# Mutational analysis of a minibinder against ribosomal protein eS24

The target is small ribosomal subunit protein eS24 from Methanothrix thermoacetophila.

Target sequence: MDIEIVSERENPLLKRREIVLKVIHGEGPTPTRKSVVERLAAIKDSKPGLVVVRKMNSLFGRRESIAHARIYESEERMRQVENPHIVKRNVFTEQKEAS

Starting binder sequence: SAYMVVAAQFERFIARAKQLSDDLIDPAIERGNNVGMRLIEQGEEDPEKVRRIFDRIFEEFAAQQ

Modelled complex:
């Protein structure tokens, strides 16, 4: 899959980047949130644990999706601001780094 | 500065908004962010005025739950 950044802005009060991206599927199934998180984190040189994909909607009649992502300055900020259900869905939380 | 005043009061607003029902948290924070950015653009530096504005926003959302 390929990712194309549609727009990106800084939010200084929420201390996060807000990114709209196009996910180009290719021949396989619709990409997972996890795969988009990992790819975006790599592109932006961020930790996957700071990246949240809020929603990902397929484009009608195309093998493409629009995803709305947020990249926080810290895990603390993410936990303060982000919806608890979204935090629970984030597979790259601190628990994966605990021994 | 207006940023520092607004940011401090917005932190308190976020903590309060997180106590709302799940479906109101995101709309409340978005509304507070939009209002906060407008206050910064206007150069508002009165912390009590900013606090009252955020308190009013919170009360509007709290009334919906």
């Amino acid at each position: 899959m390929d990712i194309e950044i549609v727009s990106e802005r800084e939010n200084p009060l929420l201390k996060r980047r807000e990114i709209v991206l196009k996910v180009i599927h290719g021949e396989g199934p619709t990409p997972t949130r996890k795969s988009v998180v990992e790819r975006l984190a790599a592109i932006k040189d961020s930790k996957p644990g700071l990246v949240v994909v809020r929603k990902m909607n397929s484009l009608f009649g195309r093998r493409e999706s629009i995803a709305h992502a947020r990249i926080y300055e810290s895990e603390e900020r993410m936990r303060q601001v982000e919806n608890p259900h979204i935090v629970k869905r984030n597979v790259f939380t601190e628990q994966k780094e605990a021994s | 500065s207006a940023y520092m005043v607004v940011a401090a009061q917005f932190e308190r607003f976020i903590a309060r908004a997180k106590q709302l029902s799940d479906d109101l948290i995101d709309p409340a924070i978005e509304r507070g962010n939009n209002v906060g950015m407008r206050l910064i653009e206007q150069g508002e530096e009165d912390p009590e005025k900013v606090r009252r504005i955020f308190d009013r926003i919170f009360e509007e959302f709290a009334a919906q739950q």

All structures are predictions, and each effect reflects a computed assessment of the interface rather than a measurement.

## 1. Mutant F10V/I29K

The binder mutations F10V and I29K are predicted to be very harmful. In the starting design, Phe10 of helix 1 rests against target Leu13 and Leu14, and Ile29 of helix 2 against target Leu14 and Val81. The mutant cannot be placed reliably on the target. Shrinking one hydrophobic side chain and charging the other probably spoils this nonpolar contact. The starting design remains the current lead.

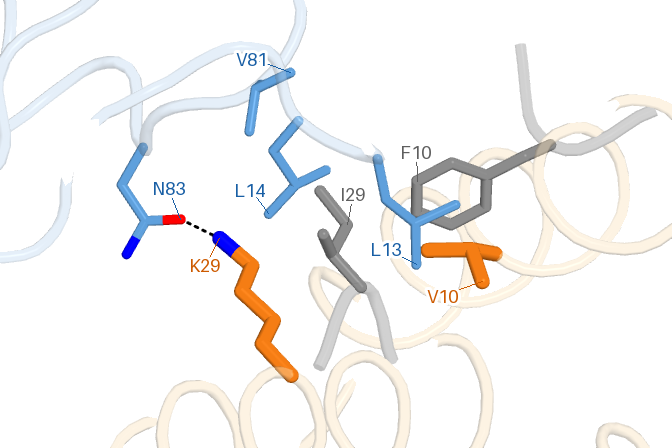
F10V and I29K, with old side chains gray, new ones orange, and target Leu13, Leu14, Val81 and Asn83 blue. Throughout, dashed lines are the polar contacts of just the one model drawn; the text follows the consensus of the predictions, so the two can differ.

## 2. Mutant A7Y/N33L/M37V

Together, A7Y, N33L and M37V are also predicted to be very harmful. In the current lead, Ala7 of helix 1 grazes target Leu13, while on helix 2 Asn33 meets target Leu14 and Met37 covers target Pro12 and Leu13. No dependable binding mode emerges for the mutant, so the cause is unresolved, and all three are dropped.

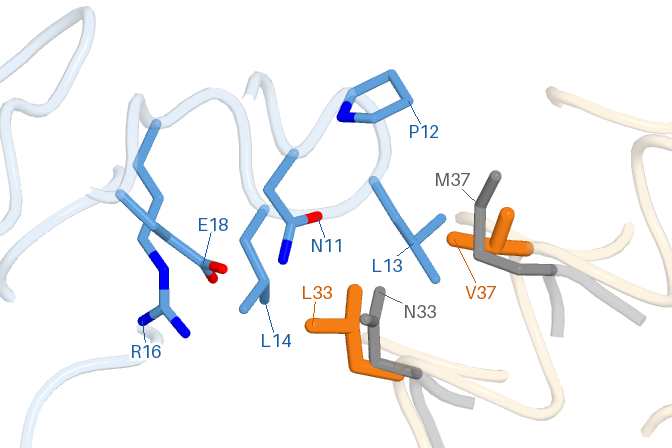
N33L and M37V beside target Asn11, Pro12, Leu13 and Leu14.

## 3. Mutant I25R

I25R, in helix 2, is predicted to be harmless but brings no gain. Binder Ile25 only brushes target Pro84, whereas arginine packs against it and hydrogen-bonds to the target Glu82 backbone. Binder Glu11 gains a salt bridge to target Lys15, but binder Tyr3 and Lys18 lose hydrogen bonds to the target backbone. These changes may cancel, and Ile25 stays.

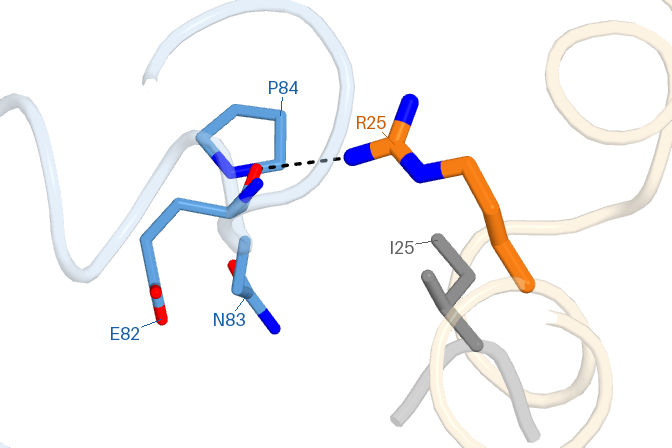
I25R beside target Glu82, Asn83 and Pro84.

## 4. Mutant Y3F/A15K/G36A

The combination of Y3F, A15K and G36A is predicted to be helpful and becomes the current lead. Lacking the hydroxyl, Phe3 in helix 1 gives up a hydrogen bond to the target Pro12 backbone but still lies against target Pro12 and Leu13. Binder position 15 makes no lasting contact, and position 36 skims target Leu13 before and after. Binder Val6 and Met37 lose some packing, so the contacts do not explain the gain. Replacing glycine with alanine may steady helix 2, but that mutation is not tested alone.

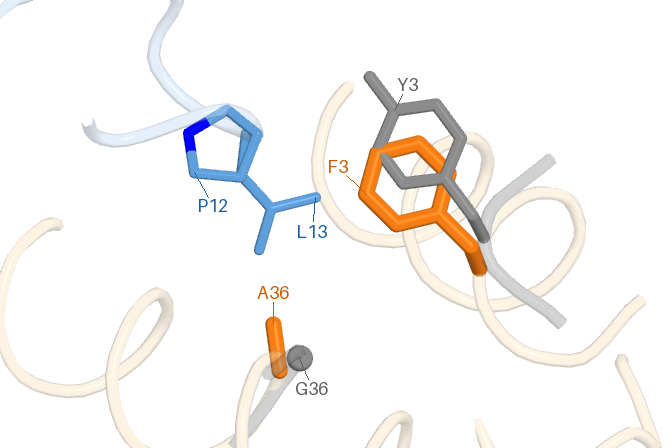
Y3F and G36A beside target Pro12 and Leu13.

## 5. Mutant K18W

K18W, in helix 1, is predicted to be severely harmful. Binder Lys18 donates hydrogen bonds to the backbone of target Arg79, Gln80 and Glu82, around the end of a helix. Tryptophan exchanges them for packing along target Gln80 through Pro84, and binder Ile29 loses target Leu14. Backbone carbonyls at a helix end plausibly suit a flexible cation better than a bulky ring. The current lead is retained.

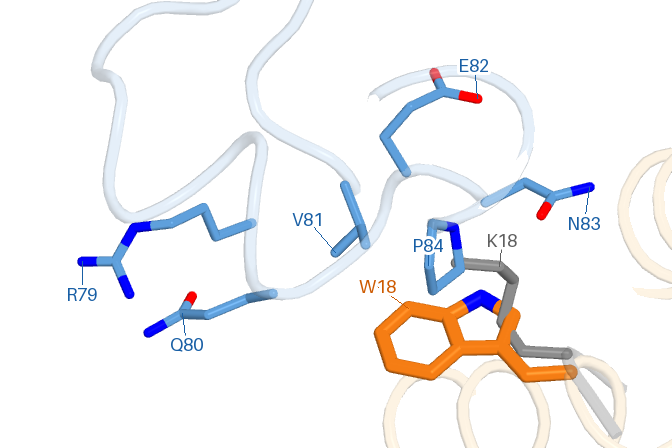
K18W beside target Arg79 through Pro84, with the old binder laid onto the new pose.

## 6. Mutant K18R

At the same position, K18R is predicted to be helpful and is carried forward. Arginine preserves the backbone hydrogen bonds and the contact with target Pro84, and adds packing against target Gln80. Elsewhere, binder Asp26 meets target Arg54, and binder Glu30 pairs with target Arg16 while approaching the like-charged target Glu18. The broad guanidinium group may offer more contact surface without sacrificing charge.

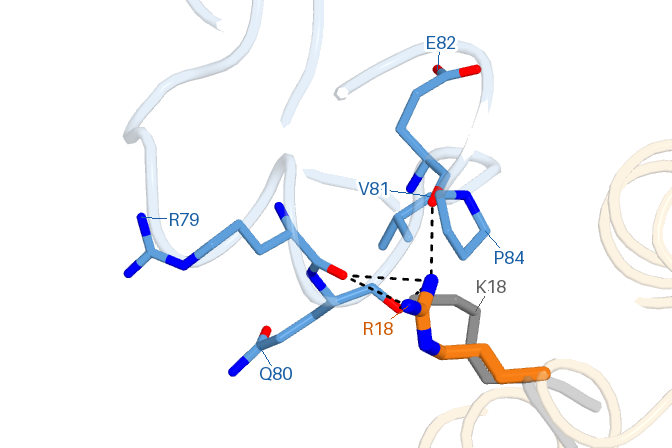
K18R beside target Arg79, Gln80, Val81, Glu82 and Pro84.

## 7. Mutant F10M/I40L

Pairing F10M with I40L is predicted to be helpful, and both enter the current lead. Binder Phe10 lies against target Leu13 and Leu14, whereas Met10 scarcely reaches Leu14. In helix 2, Leu40 keeps isoleucine's contact with target Leu13. Binder Ile14, Asp22 and Asp23 gain contacts with target Val81, Pro84 and His85, respectively, although binder Asp22 and Asp26 lose others. Flexible methionine may let the helices settle differently, but the benefit cannot be assigned to either mutation.

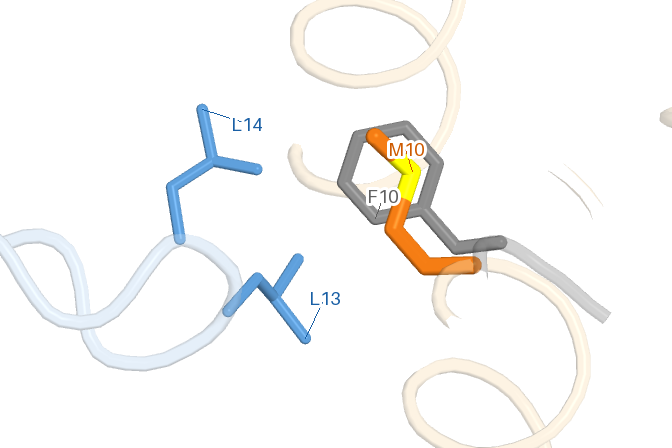
F10M beside target Leu13 and Leu14.

## 8. Mutant R18K

The reversion R18K is predicted to be very harmful. In the current lead, Arg18 now only packs against target Gln80. Lysine hydrogen-bonds to the backbone of target Arg79 and Gln80, but the new contacts of binder Ile14, Asp22 and Asp23 disappear. Arginine, which is kept, may therefore matter more for seating the surrounding interface than for its own hydrogen bonds.

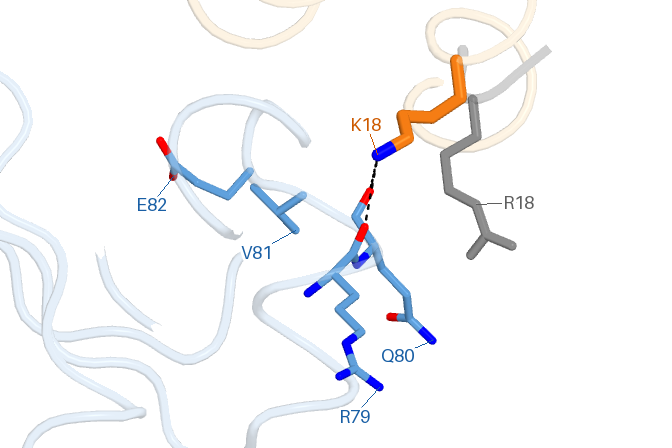
R18K beside target Arg79, Gln80, Val81 and Glu82.

## 9. Mutant R18K/V50I

With V50I added, R18K is again predicted to be very harmful. Binder position 50, in helix 3, has no stable target contact with either side chain. Lys18 bonds to the backbone of target Arg79, Gln80 and Glu82 and touches target Pro84, yet the same neighboring contacts vanish as in mutant 8. Lysine probably accounts for the loss, and neither mutation is kept.

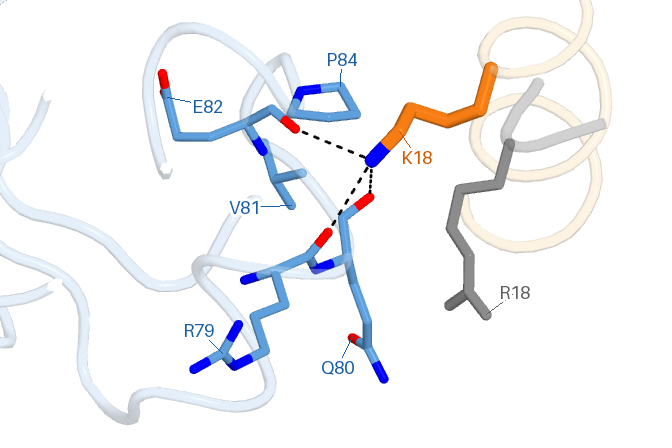
R18K with target Arg79 through Glu82 and Pro84.

## 10. Mutant A7Y/N33Q

A7Y and N33Q are jointly predicted to be strongly harmful. Binder Gln33 reproduces asparagine's hydrogen bond to target Asn11 and its packing against target Leu14. Binder Tyr7 reaches beyond alanine to touch and hydrogen-bond with target Lys15, but binder Phe3 loses target Pro12 and Leu13. The large ring may displace Phe3, one helical turn away, although A7Y is never tested alone. The current lead stands.

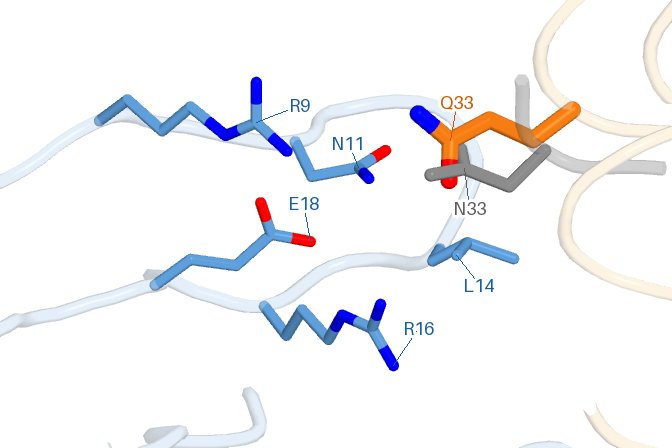
N33Q beside target Arg9, Asn11, Leu14, Arg16 and Glu18.

## 11. Mutant K15P/R18K

The mutant carrying K15P and R18K is predicted to be very harmful and is discarded. Binder position 15 still makes no lasting contact, though proline could distort helix 1. Lys18 again bonds to the target backbone, while binder Asp22 and Ile25 lose target Pro84 and binder Asp23 loses target His85. Since R18K alone is very harmful in the predictions, proline's share is unknown.

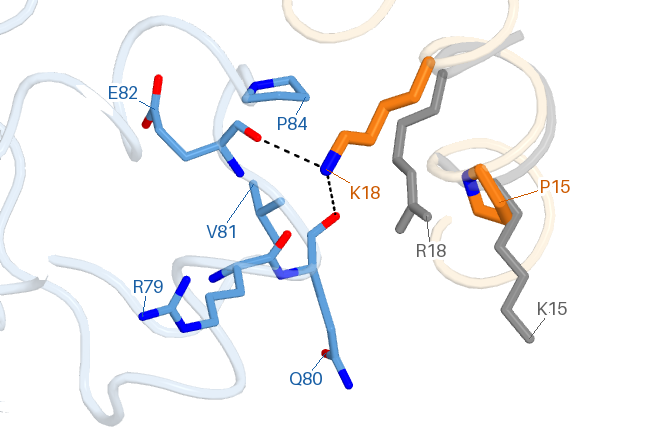
R18K and K15P with target Arg79 through Glu82 and Pro84, the old binder laid onto the new pose.

## 12. Mutant R12E/R18K/E60R

Combining R12E, R18K and E60R is predicted to be severely harmful. The charge reversals, in binder helices 1 and 3, lie at positions that do not steadily engage the target. Lys18 forms its familiar backbone bonds, and the same contacts with target Pro84 and His85 are lost as in mutant 11. R18K is the likeliest cause, and the current lead is unchanged.

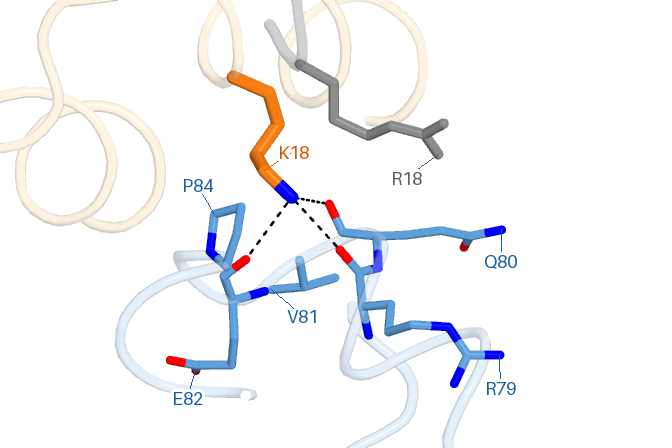
R18K near target Arg79, Gln80, Val81, Glu82 and Pro84.

## 13. Mutant R31T/R56E/E60R

R31T, R56E and E60R together are predicted to be harmless, with essentially no change, and are not adopted. None of these positions in binder helices 2 and 3 holds a target contact before or after, which probably explains the tolerance. Binder Asp22 loses its packing against target Pro84, apparently at little cost.

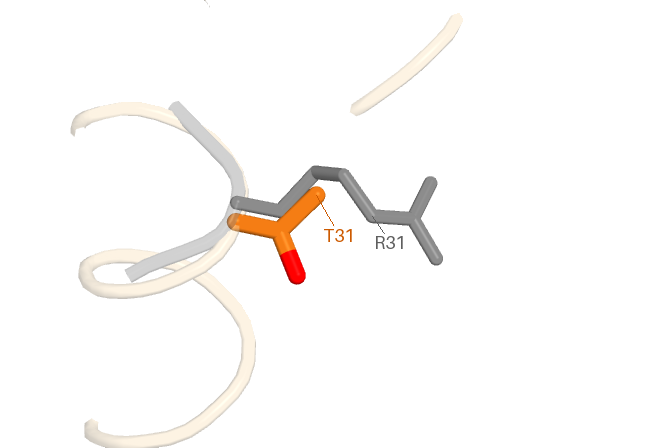
R31T, with no target residue close enough to be drawn.

## 14. Mutant N33S/L40I

N33S with the reversion L40I is predicted to be harmful. Both helix 2 positions keep their partners: Ser33 engages target Asn11 and Leu14, and Ile40 target Leu13. Elsewhere, binder Arg18 regains backbone hydrogen bonds, but binder Phe3 loses target Pro12, binder Asp22 loses target Pro84, and binder Ile14 trades target Val81 for Leu14. Altered side-chain shape may shift the overall fit. Neither mutation is retained.

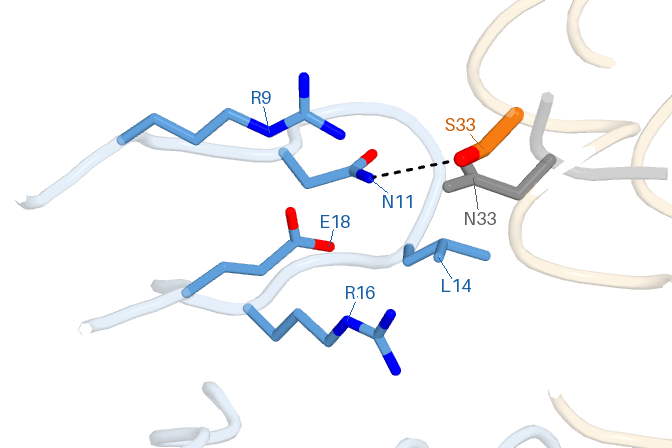
N33S beside target Arg9, Asn11, Leu14, Arg16 and Glu18.

## 15. Mutant I14F/R18Q/E30W

As a set, I14F, R18Q and E30W are predicted to be very harmful. In the current lead, Ile14 sits against target Gln80 and Val81, Arg18 touches target Gln80, and Glu30 forms salt bridges with target Arg16 and Arg70. The mutant yields no trustworthy complex and is rejected. Added bulk and lost charges could each contribute.

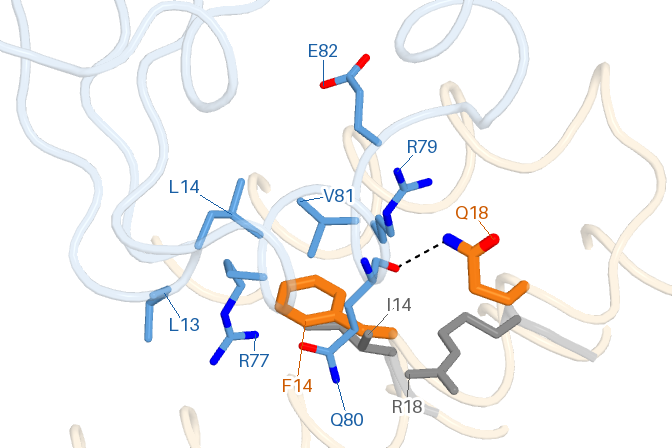
I14F and R18Q with target Leu13, Leu14, Arg77 and Arg79 through Glu82.

## Final design and interface preferences

The best design is mutant 7, which carries Y3F, F10M, A15K, K18R, G36A and I40L. It is predicted to be far better than the start, and its interface is modelled with confidence.

Final binder sequence: SAFMVVAAQMERFIKRARQLSDDLIDPAIERGNNVAMRLLEQGEEDPEKVRRIFDRIFEEFAAQQ

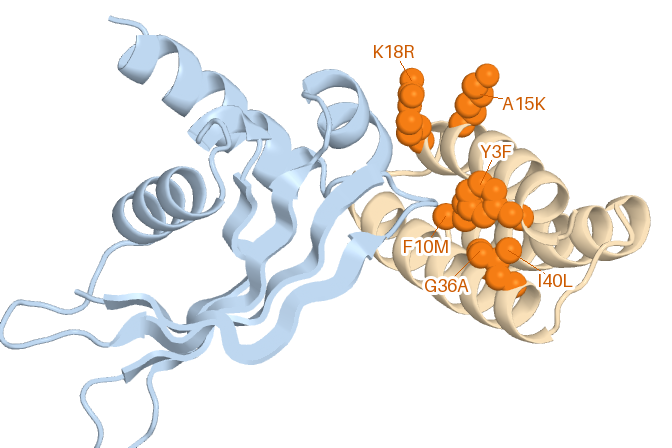
The final complex, with the target pale blue, the binder pale orange and side chains that differ from the start as orange spheres.

The predictions favor hydrophobic cover for the target loop from Pro12 to Leu14, supplied by binder Phe3, Val6 and Leu40, and for target Val81, supplied by binder Ile14 and Ile29. Binder Asn33 packs against the loop and hydrogen-bonds to target Asn11, and Met10 is favored in combination with Leu40. The clearest single preference is for arginine at binder position 18, beside target Gln80, even when lysine makes more hydrogen bonds.

Around this core, the modelled interface sets acidic binder residues against basic target residues: Glu11 with Arg77, Asp22 with Lys88, Asp26 with Arg54, and Glu30 with Arg16 and Arg70. Binder Asp22 and Ile25 also rest against target Pro84, and binder Asp23 hydrogen-bonds to target His85.

The predictions disfavor lysine or tryptophan at binder position 18. On the weaker evidence of combined mutations, they also disfavor valine at 10 with lysine at 29, large aromatic residues at 7, 14 or 30, and replacement of Asn33. Charge changes at binder positions 31, 56 and 60, outside the interface, appear tolerated but offer no predicted benefit.